# Reshaping a helical minibinder against a nuclear transport factor 2 family protein

The starting design is an 85-residue minibinder that lays two helices across the strands and neighboring loops of its target, a nuclear transport factor 2 family protein from Sphingomonadales.

Target sequence: MRSPDEEAALAVVDRMKEGWQKLDGDLILSLFHDDAVMQSMMKEPYRGKAEIKAMLDGFFAIATAVRMEVLNRRVEGNVVTLERRDHFTARGKSGILPAVGIFEVEDGLIRTWREYYDWGMYERQIAD

Starting design: SDDDDNFDRFVRFLLRFREYAEDVLRRIRDRGDDDDYEYARRAAAELHSEIVRLYRRDRGRLFSDDNVDDLFDYFKRALDRAARR

In silico complex, binder last:
């Protein structure tokens, strides 16, 4: 049985998935706090909506399809963990990226979103 | 199930290593050495990528209670070497 905070956190992450699959950068961006942090592993983070928007704009400039295949979905308190295989088409090439995302949700918005995946695998799939 | 337990152990391991890596990077940033900071940050990112690869290889069996502390020491020492260079 889930608490109201847990239900709210899951709902936010479900909407985030919807936004990505629709290639809807405005929907995705609306799910973040103004000062939210998004970071892949320990690479340079995107801090705040302006930097997150720039990242989304860059990705959607080359991506034409995204489907998130969810393998595991966990919630504990305000933290959601989502294991996926992301199926994408970018620069006319299709790829699959296994990834784990960890989301901290506060007041119905994402405070932090950390992604963990094989960086070399990702880079090879998106290379020109 | 065993797969669910292994996934949970993997996630805890990720979070534990991230916390350690953040402490290392904070100490380097306090020294004010941008080149050392960037080198260690890239090493931490690659080590996180390796942790994900290990999980994928066997669905997290390597993160067992019997092995997890030795595995953490391996990753900790790798980052410590990058941070001390």
């Amino acid at each position: 049985m889930r608490s109201p905070d847990e239900e709210a956190a899951l709902a936010v992450v479900d909407r985030m998935k919807e936004g990505w699959q629709k290639l809807d950068g405005d929907l995705i961006l609306s799910l973040f706090h103004d000062d939210a942090v998004m970071q892949s592993m320990m690479k340079e983070p995107y801090r705040g909506k302006a930097e997150i928007k720039a990242m989304l704009d860059g990705f959607f400039a080359i991506a034409t399809a995204v489907r998130m295949e969810v393998l595991n979905r966990r919630v504990e308190g305000n933290v959601v963990t989502l294991e996926r295989r992301d199926h994408f088409t970018a620069r006319g090439k299709s790829g699959i990226l296994p990834a784990v995302g960890i989301f901290e949700v506060e007041d119905g918005l994402i405070r932090t979103w950390r992604e963990y995946y094989d960086w070399g695998m990702y880079e090879r799939q998106i290379a020109d | 199930s065993d797969d669910d337990d292994n996934f949970d152990r993997f996630v805890r391991f990720l979070l534990r290593f991230r916390e350690y890596a953040e402490d290392v990077l904070r100490r380097i940033r306090d020294r004010g050495d941008d080149d050392d900071y960037e080198y260690a940050r890239r090493a931490a990112a690659e080590l996180h990528s390796e942790i994900v690869r290990l999980y994928r290889r066997d669905r997290g069996r390597l993160f067992s209670d019997d092995n997890v502390d030795d595995l953490f020491d391996y990753f900790k020492r790798a980052l410590d070497r990058a941070a001390r260079r």

All structures and effects described here are computed predictions, not measurements, and real binding may differ.

On the binder's first helix, Phe7, Phe10, Val11, Leu14 and Leu15 form a hydrophobic stripe over a target surface that includes Thr81, Val100, Ile102 and Tyr116. The second helix runs from the target's Met42 loop past Tyr117 toward Pro98. Salt bridges reach target Arg74, Glu83, Arg114 and Asp118. Each candidate is made from, and compared with, the best design so far, called the working design.

## D8N/E38P/A44L/H48W

Binder Asp8 pairs with target Arg74, and binder Glu38 sits near the like-charged target Glu44. Binder Ala44 and His48 touch target Met42, the histidine also meeting Met41 and Tyr116. What does D8N/E38P/A44L/H48W do?

Result: The combination is expected to hurt greatly, and no reliable binding pose emerges. A lost charge pair, a proline within a helix and crowding near target Met42 are all possible causes.

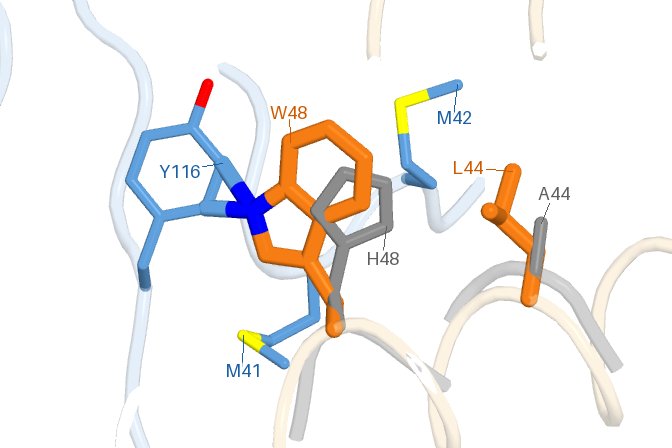
H48W and A44L beside target Met41, Met42 and Tyr116, with old side chains in gray, new ones in orange and target residues in blue. Each close-up shows one of several predicted models, with close polar atoms joined by dashes; the description keeps to bonds found in a majority of the models.

## L14F

Binder Leu14, on the first helix, rests against target Tyr116. How does an aromatic ring fare in its place?

Result: This single replacement is expected to hurt severely, leaving the binder's placement uncertain. Both side chains are hydrophobic, so shape is the likelier problem: a broad, rigid ring may not fit where leucine does.

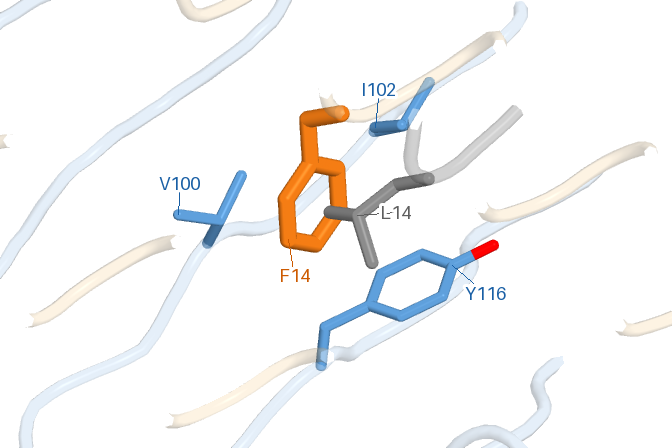
L14F with target Val100, Ile102 and Tyr116.

## F7L/D8E/E38L/R41K

Binder Phe7 spans target Asn72, Arg74, Thr81, Glu83 and Val100, beside the salt bridge made by binder Asp8. On the second helix, Glu38 lies near target Glu44, while Arg41 touches target Met42 and Lys43 and hydrogen-bonds to the Met42 backbone. What follows from F7L/D8E/E38L/R41K?

Result: Together they are expected to hurt badly, and the complex cannot be modelled with confidence. Leucine may cover too little of the phenylalanine's patch, although the other replacements could also be responsible.

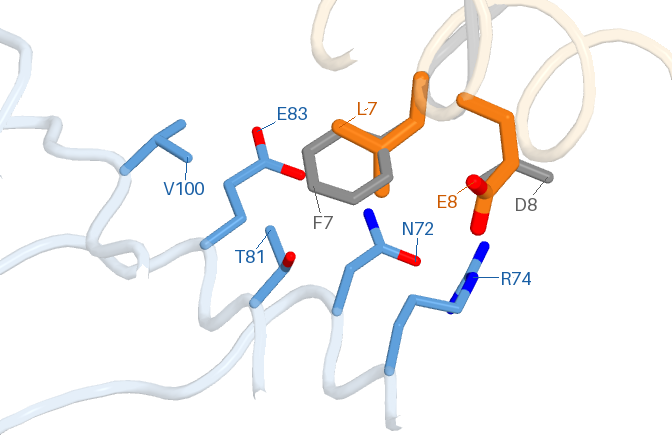
F7L and D8E, overlaid on the earlier pose, with target Asn72, Arg74, Thr81, Glu83 and Val100.

## F7P/R18K/E22D/A45E

Binder Phe7 covers the strands around target Thr81. Farther along its helix, Arg18 touches target Met42 and Arg114, and Glu22 pairs with that same arginine. Binder Ala45 also meets target Met42. How does F7P/R18K/E22D/A45E compare?

Result: This set is expected to hurt a great deal, with no dependable pose to inspect. Proline is a natural suspect, since it removes both the ring and a backbone hydrogen-bond donor, but its effect is not isolated.

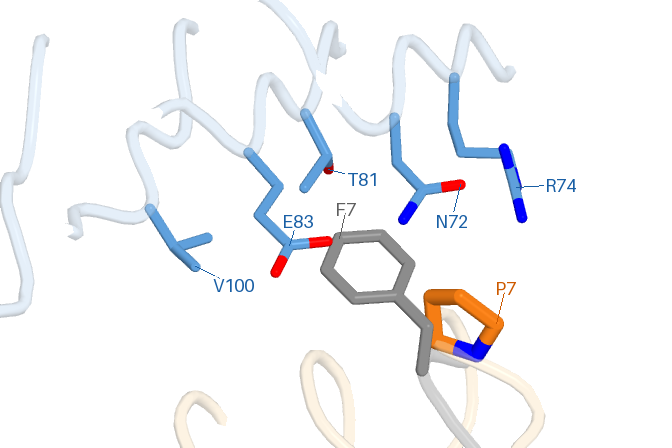
F7P, superimposed on the earlier pose, with target Asn72, Arg74, Thr81, Glu83 and Val100.

## R41H

Binder Arg41 lies along target Met42 and Lys43, hydrogen-bonding to the backbone of the former. What happens with histidine there?

Result: R41H is expected to hurt. Histidine keeps the same partners and the hydrogen bond, so the contacts do not explain the decline. Arginine's positive charge may simply suit a position near target Glu44.

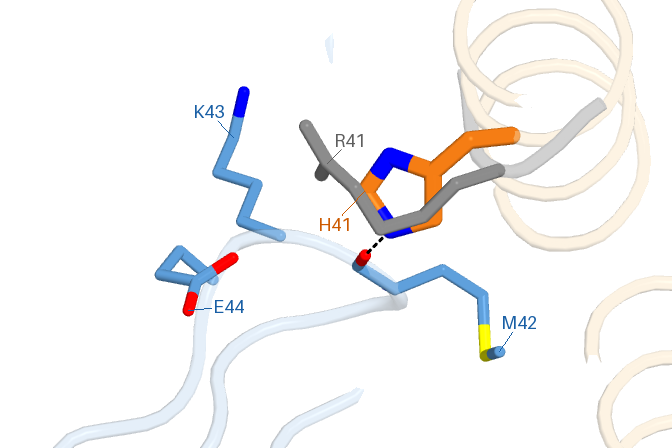
R41H beside target Met42, Lys43 and Glu44.

## A21M/E22I/V52A/R56G

Binder Ala21 grazes target Met42, and binder Glu22 pairs with target Arg114. On the second helix, Val52 sits against target Tyr116 and Tyr117, and Arg56 against target Pro98. Where does A21M/E22I/V52A/R56G lead?

Result: It is expected to hurt sharply, and the candidate has no trustworthy placement. Less packing against the tyrosines, a missing salt bridge or a helix loosened by glycine could each contribute.

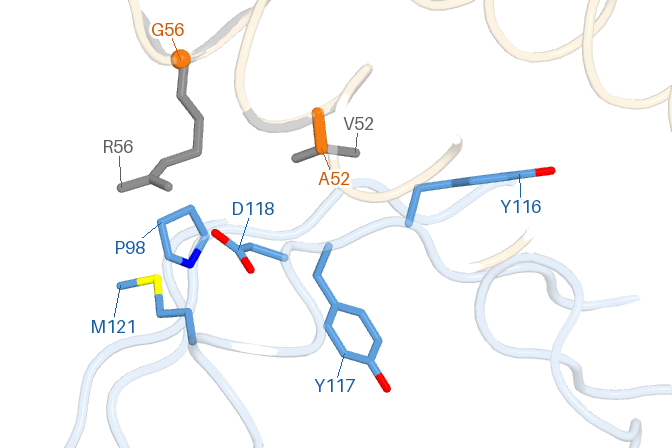
V52A and R56G, laid over the earlier pose, with target Pro98, Tyr116, Tyr117 and Asp118.

## R56F

Binder Arg56, late in the second helix, leans on target Pro98. What comes of exchanging its flexible, charged side chain for phenylalanine?

Result: The exchange is expected to help greatly, and R56F enters the working design. The ring keeps target Pro98 and also reaches Glu83, Ala99 and Val100. This largely nonpolar patch probably prefers a hydrophobic partner to a charged group that is costly to remove from water.

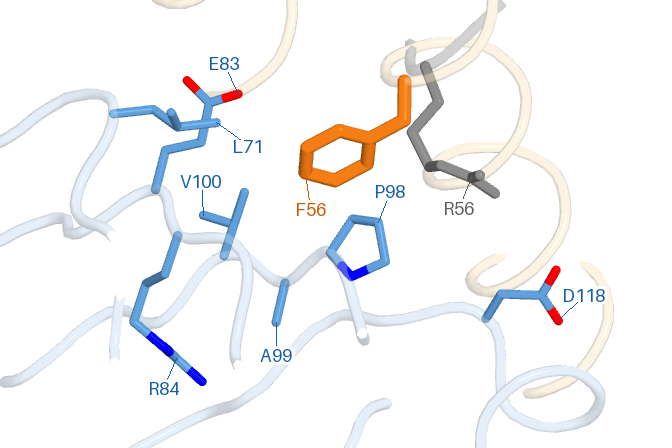
R56F among target Glu83, Pro98, Ala99 and Val100.

## F7L/R18P/R41I/R53H

Binder Phe7 still covers its strand patch, and binder Arg18 now hydrogen-bonds to target Tyr116 while touching Arg114. On the second helix, Arg41 bonds to the target's Met42 backbone and Arg53 pairs with target Asp118. What should we expect of F7L/R18P/R41I/R53H?

Result: These replacements are expected to hurt heavily, and no convincing complex is predicted. They remove several polar interactions, shrink a broad contact and put proline inside the first helix, so the damage may have several sources.

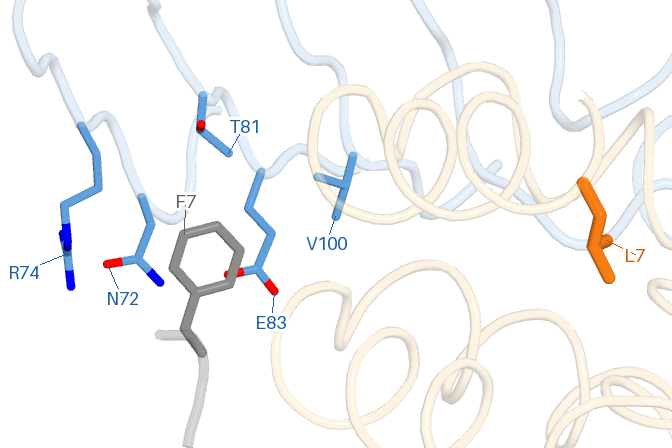
F7L, placed on the earlier pose, with target Asn72, Arg74, Thr81, Glu83 and Val100.

## A45E

Binder Ala45 presents its methyl group to target Met42. How does a longer, negatively charged glutamate do beside this loop?

Result: A45E is expected to make little difference and is not kept. Glutamate touches target Lys43 and forms a salt bridge with it, but neither it nor binder Ala44 retains the packing against target Met42. The gain and losses plausibly cancel.

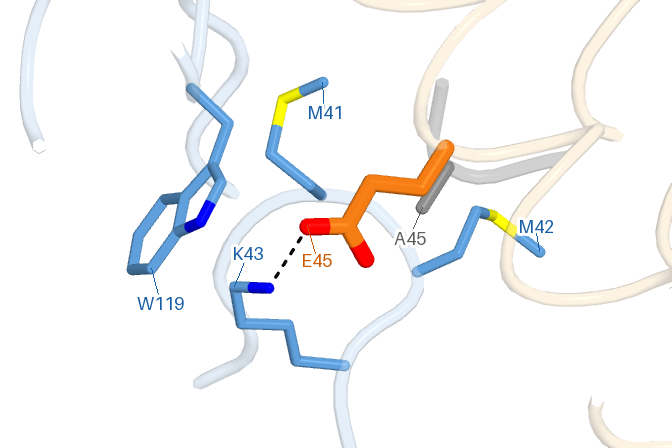
A45E with target Met41, Met42, Lys43 and Trp119.

## R18L

Binder Arg18 hydrogen-bonds to target Tyr116, yet lies against another positive charge, target Arg114. Leucine would remove both the bond and the repulsion. Which matters more?

Result: Leucine is expected to hurt substantially. It nestles against target Met42 and Arg114, while binder Arg41 loses its packing with that methionine and binder Ser49 its bond to the target's Tyr117 backbone. Arginine's hydrogen bonding appears to outweigh the cost of the neighboring charge.

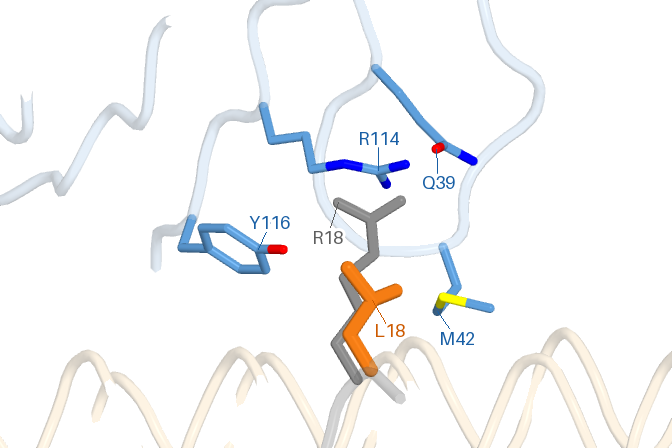
R18L amid target Gln39, Met42, Arg114 and Tyr116.

## R18Q/H48V/E50R/F56M

Binder Arg18 bonds to target Tyr116, and binder His48 touches target Met41, Met42 and Tyr116. Binder Glu50 has no steady partner, while binder Phe56 covers the patch around target Pro98. How does R18Q/H48V/E50R/F56M turn out?

Result: On balance, it is expected to hurt. Glutamine hydrogen-bonds to target Gln39 and Tyr116, but valine gives up target Met42, methionine reaches only target Pro98, and the new arginine finds no partner. Binder Ser49 also loses its backbone bond. Glutamine's polar contacts may explain why the decline is milder than with R18L, though the accompanying replacements blur that comparison.

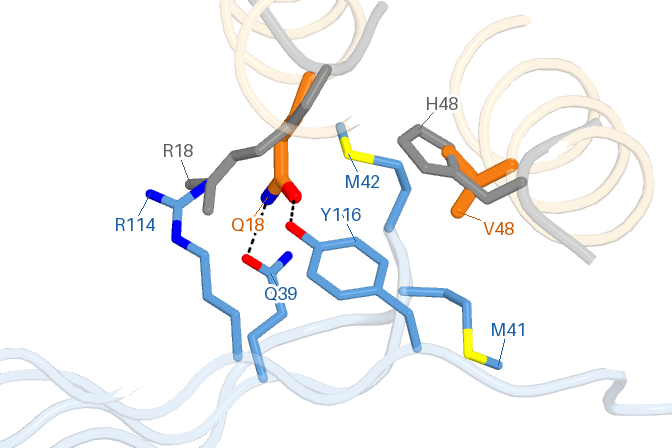
R18Q and H48V with target Gln39, Met41, Met42, Arg114 and Tyr116.

## R18A

Binder Arg18 reaches from the first helix to target Arg114 and Tyr116. What if it is trimmed to alanine?

Result: The trimming is expected to hurt greatly. Alanine only brushes target Met42, Arg114 and Tyr116. Binder Ala21 gains packing against target Met42, and binder Glu22 a salt bridge with target Arg114, but these apparently cannot replace a long, hydrogen-bonding side chain.

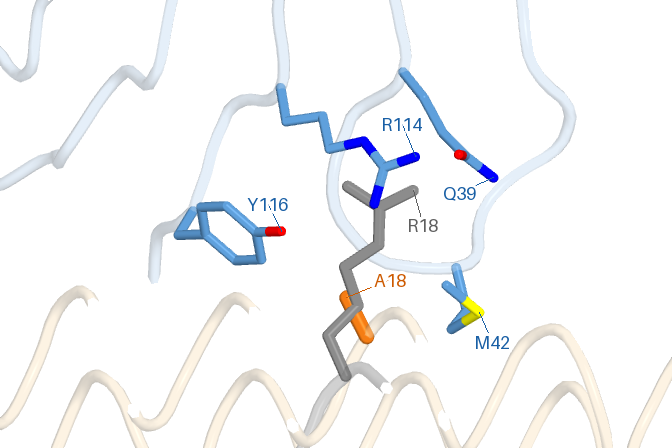
R18A facing target Gln39, Met42, Arg114 and Tyr116.

## L14M

Binder Leu14 meets target Tyr116 with a branched side chain. How does methionine, similar in size but unbranched, compare?

Result: Methionine is expected to hurt, although it still touches target Tyr116. The contacts offer no explanation. Taken with L14F, the outcome suggests that leucine's compact shape fits better than either a flexible chain or a ring.

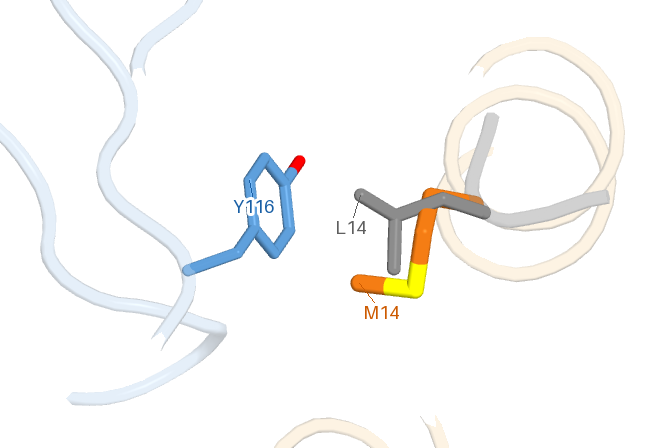
L14M against target Tyr116.

## F56L

Binder Phe56 lies over target Glu83, Pro98, Ala99 and Val100. What changes when leucine takes the ring's place?

Result: F56L is expected neither to help nor to hurt appreciably, so phenylalanine stays. Leucine touches only target Pro98. Elsewhere, binder Arg41 gains a salt bridge with target Glu44, and binder Ser49 loses its bond to the target's Tyr117 backbone. The benefit of R56F may therefore owe more to replacing arginine with a hydrophobic group than to the ring's wider reach.

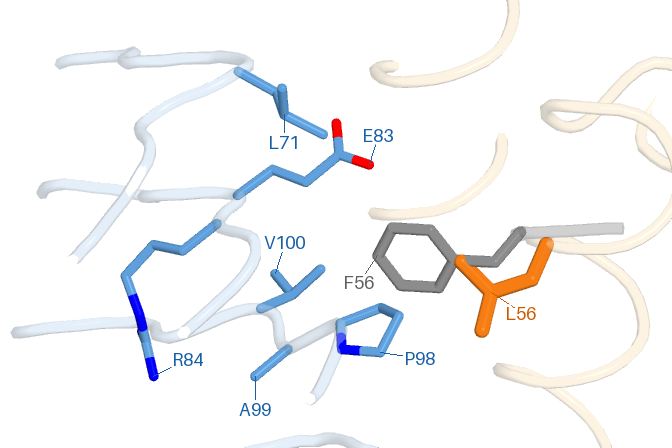
F56L near target Glu83, Pro98, Ala99 and Val100.

## D4E/R18A/E22D/R53P

Binder Asp4 and Arg53 form salt bridges with target Arg74 and Asp118, respectively. Binder Arg18 bonds to target Tyr116, and binder Glu22 skims target Met42. What is the effect of D4E/R18A/E22D/R53P?

Result: The group is expected to hurt severely. Both salt bridges disappear, although proline still touches target Asp118. Alanine has no steady partner, and binder Arg41 and Ala44 lose hold of target Met42. R18A is very damaging alone and could account for much of this.

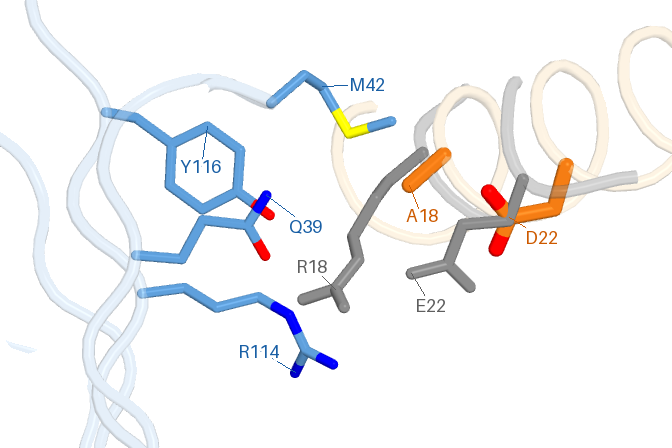
R18A and E22D with target Gln39, Met42, Arg114 and Tyr116.

## A45N

Binder Ala45 makes a small nonpolar contact with target Met42. What does asparagine, with its short, neutral amide, do here?

Result: Asparagine is expected to help, and A45N joins R56F in the working design. It rests against target Met42 and Lys43 and hydrogen-bonds to the backbone of both. Loops often leave backbone groups available, and an amide can both donate and accept hydrogen bonds, which may explain why it brings a gain where glutamate does not.

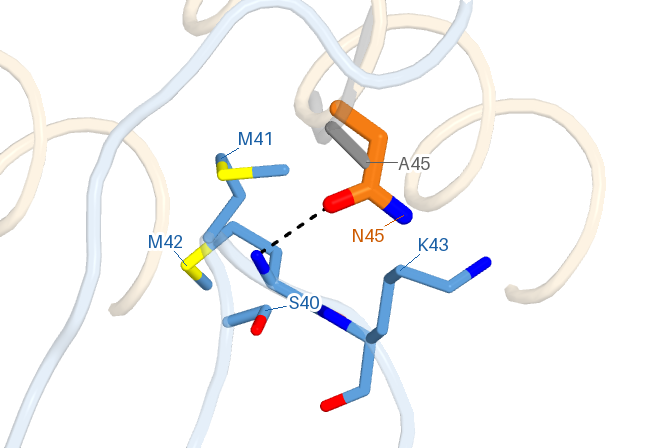
A45N alongside target Ser40, Met41, Met42 and Lys43.

## R18L in the presence of A45N

Binder Arg18 now hydrogen-bonds to the target's Gln39, Tyr116 and Met41 backbone, and touches its Met42 and Arg114. How does leucine fare in this setting?

Result: Again R18L is expected to hurt greatly, this time leaving no reliable pose. Leucine's side chain can make none of those hydrogen bonds, and the added grip of binder Asn45 seems unable to compensate.

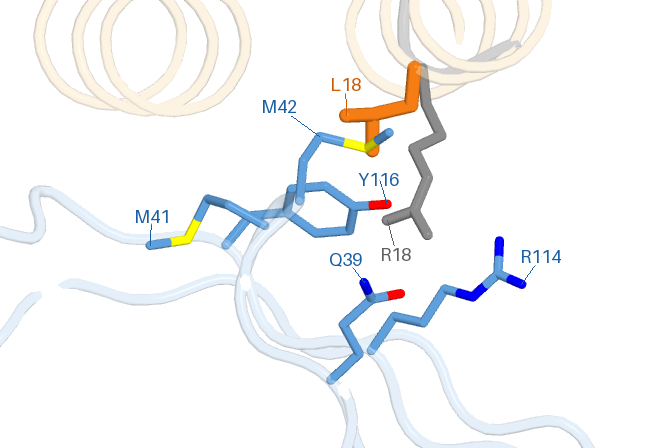
R18L, overlaid on the earlier pose, with target Gln39, Met41, Met42, Arg114 and Tyr116.

## F10L

Binder Phe10, part of the first helix's hydrophobic stripe, sits against target Val100. What does a smaller leucine mean for that stripe?

Result: Little change is expected, and the working design keeps phenylalanine. Leucine only grazes target Val100, but binder Leu14 now meets that valine and binder Phe7 reaches target Leu82, while binder Arg53 loses its packing against target Asp118. Neighbors in the stripe appear to make up for the smaller side chain.

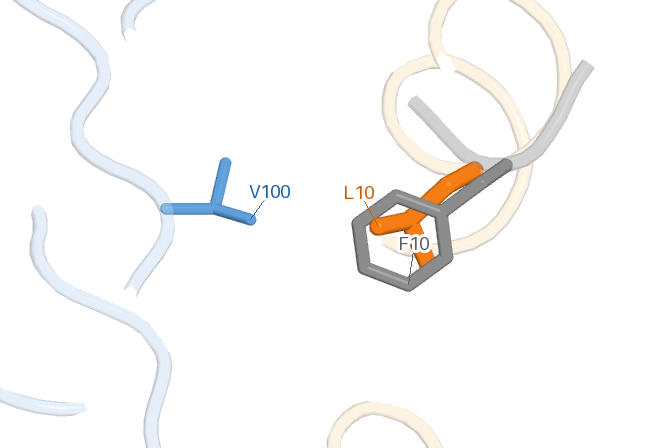
F10L next to target Val100.

## D4Y/E38D/R42D/E50R

Binder Asp4, near the start of the first helix, pairs with target Arg74. Binder Glu38, Arg42 and Glu50, on the second helix, have no lasting target contact. What does D4Y/E38D/R42D/E50R bring?

Result: The combination is expected to help, and all four replacements are kept. Tyrosine gives up the salt bridge and lightly touches target Asn72, Arg73 and Arg74, while the other three still lack steady partners. Binder Phe7 gains contact with target Arg73, and binder Val11 with target Arg74. However, binder Arg12 approaches the like-charged target Arg74, binder Arg41 loses its bond to the target's Met42 backbone, and binder Arg53 its packing against target Asp118. These mixed shifts do not clearly explain the gain, and no single replacement can take the credit.

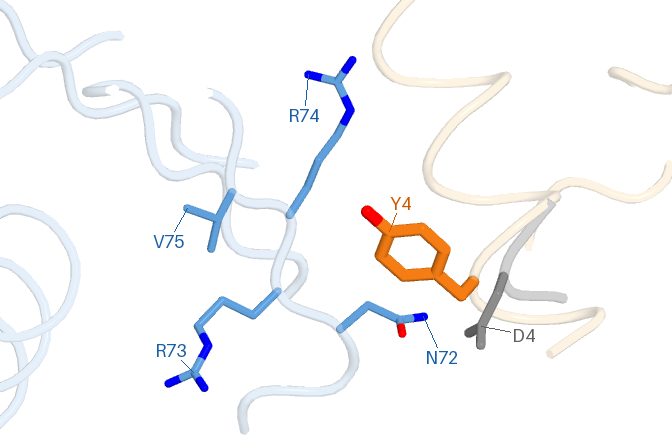
D4Y beside target Asn72, Arg73, Arg74 and Val75.

## The design with D4Y/E38D/R42D/A45N/E50R/R56F

This last working design is the best overall. Relative to the start, its replacements are together expected to help greatly, and its interface is predicted with confidence.

Final sequence: SDDYDNFDRFVRFLLRFREYAEDVLRRIRDRGDDDDYDYARDAANELHSRIVRLYFRDRGRLFSDDNVDDLFDYFKRALDRAARR

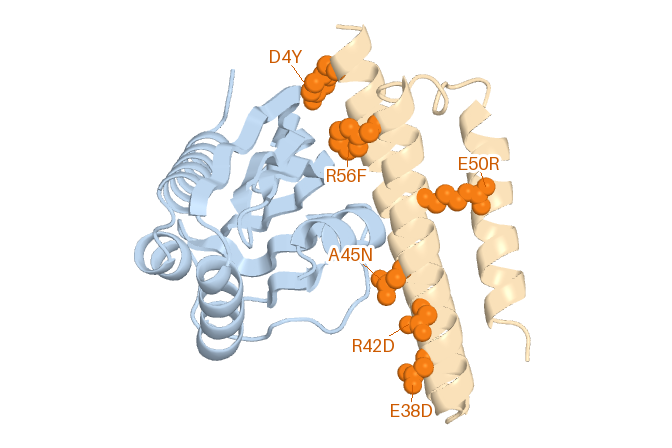
The whole final complex, with the target in pale blue, the binder in pale orange and side chains that differ from the start as orange spheres.

What, then, does this target want from a binder? Over its strands, the predictions favor a hydrophobic stripe formed by binder Phe7, Phe10, Val11, Leu14 and Leu15. Position 10 accepts leucine, whereas position 14 prefers leucine to methionine and especially to phenylalanine. Phe7 makes broad contacts, though it is never replaced alone. At binder position 56, facing target Pro98, phenylalanine or leucine is favored over arginine.

Around the target's Met42 loop and Tyr116, the predictions favor side chains that both pack and hydrogen-bond: arginine at binder position 18, despite nearby target Arg114, and asparagine at position 45. Binder position 41 prefers arginine to histidine. Binder His48 and Val52 add packing against target Tyr116, and binder Asp8, Arg53 and Arg59 pair with target Arg74, Asp118 and Glu83, although their separate contributions are untested.

Above all, the predictions argue against a small or nonpolar residue at binder position 18 and a bulky ring at position 14. Every candidate that puts proline or glycine into a helix also fares much worse, though always alongside other replacements. They favor a binder with intact helices, well-fitted hydrophobic side chains over the strands and hydrogen bonds reaching the loop backbone.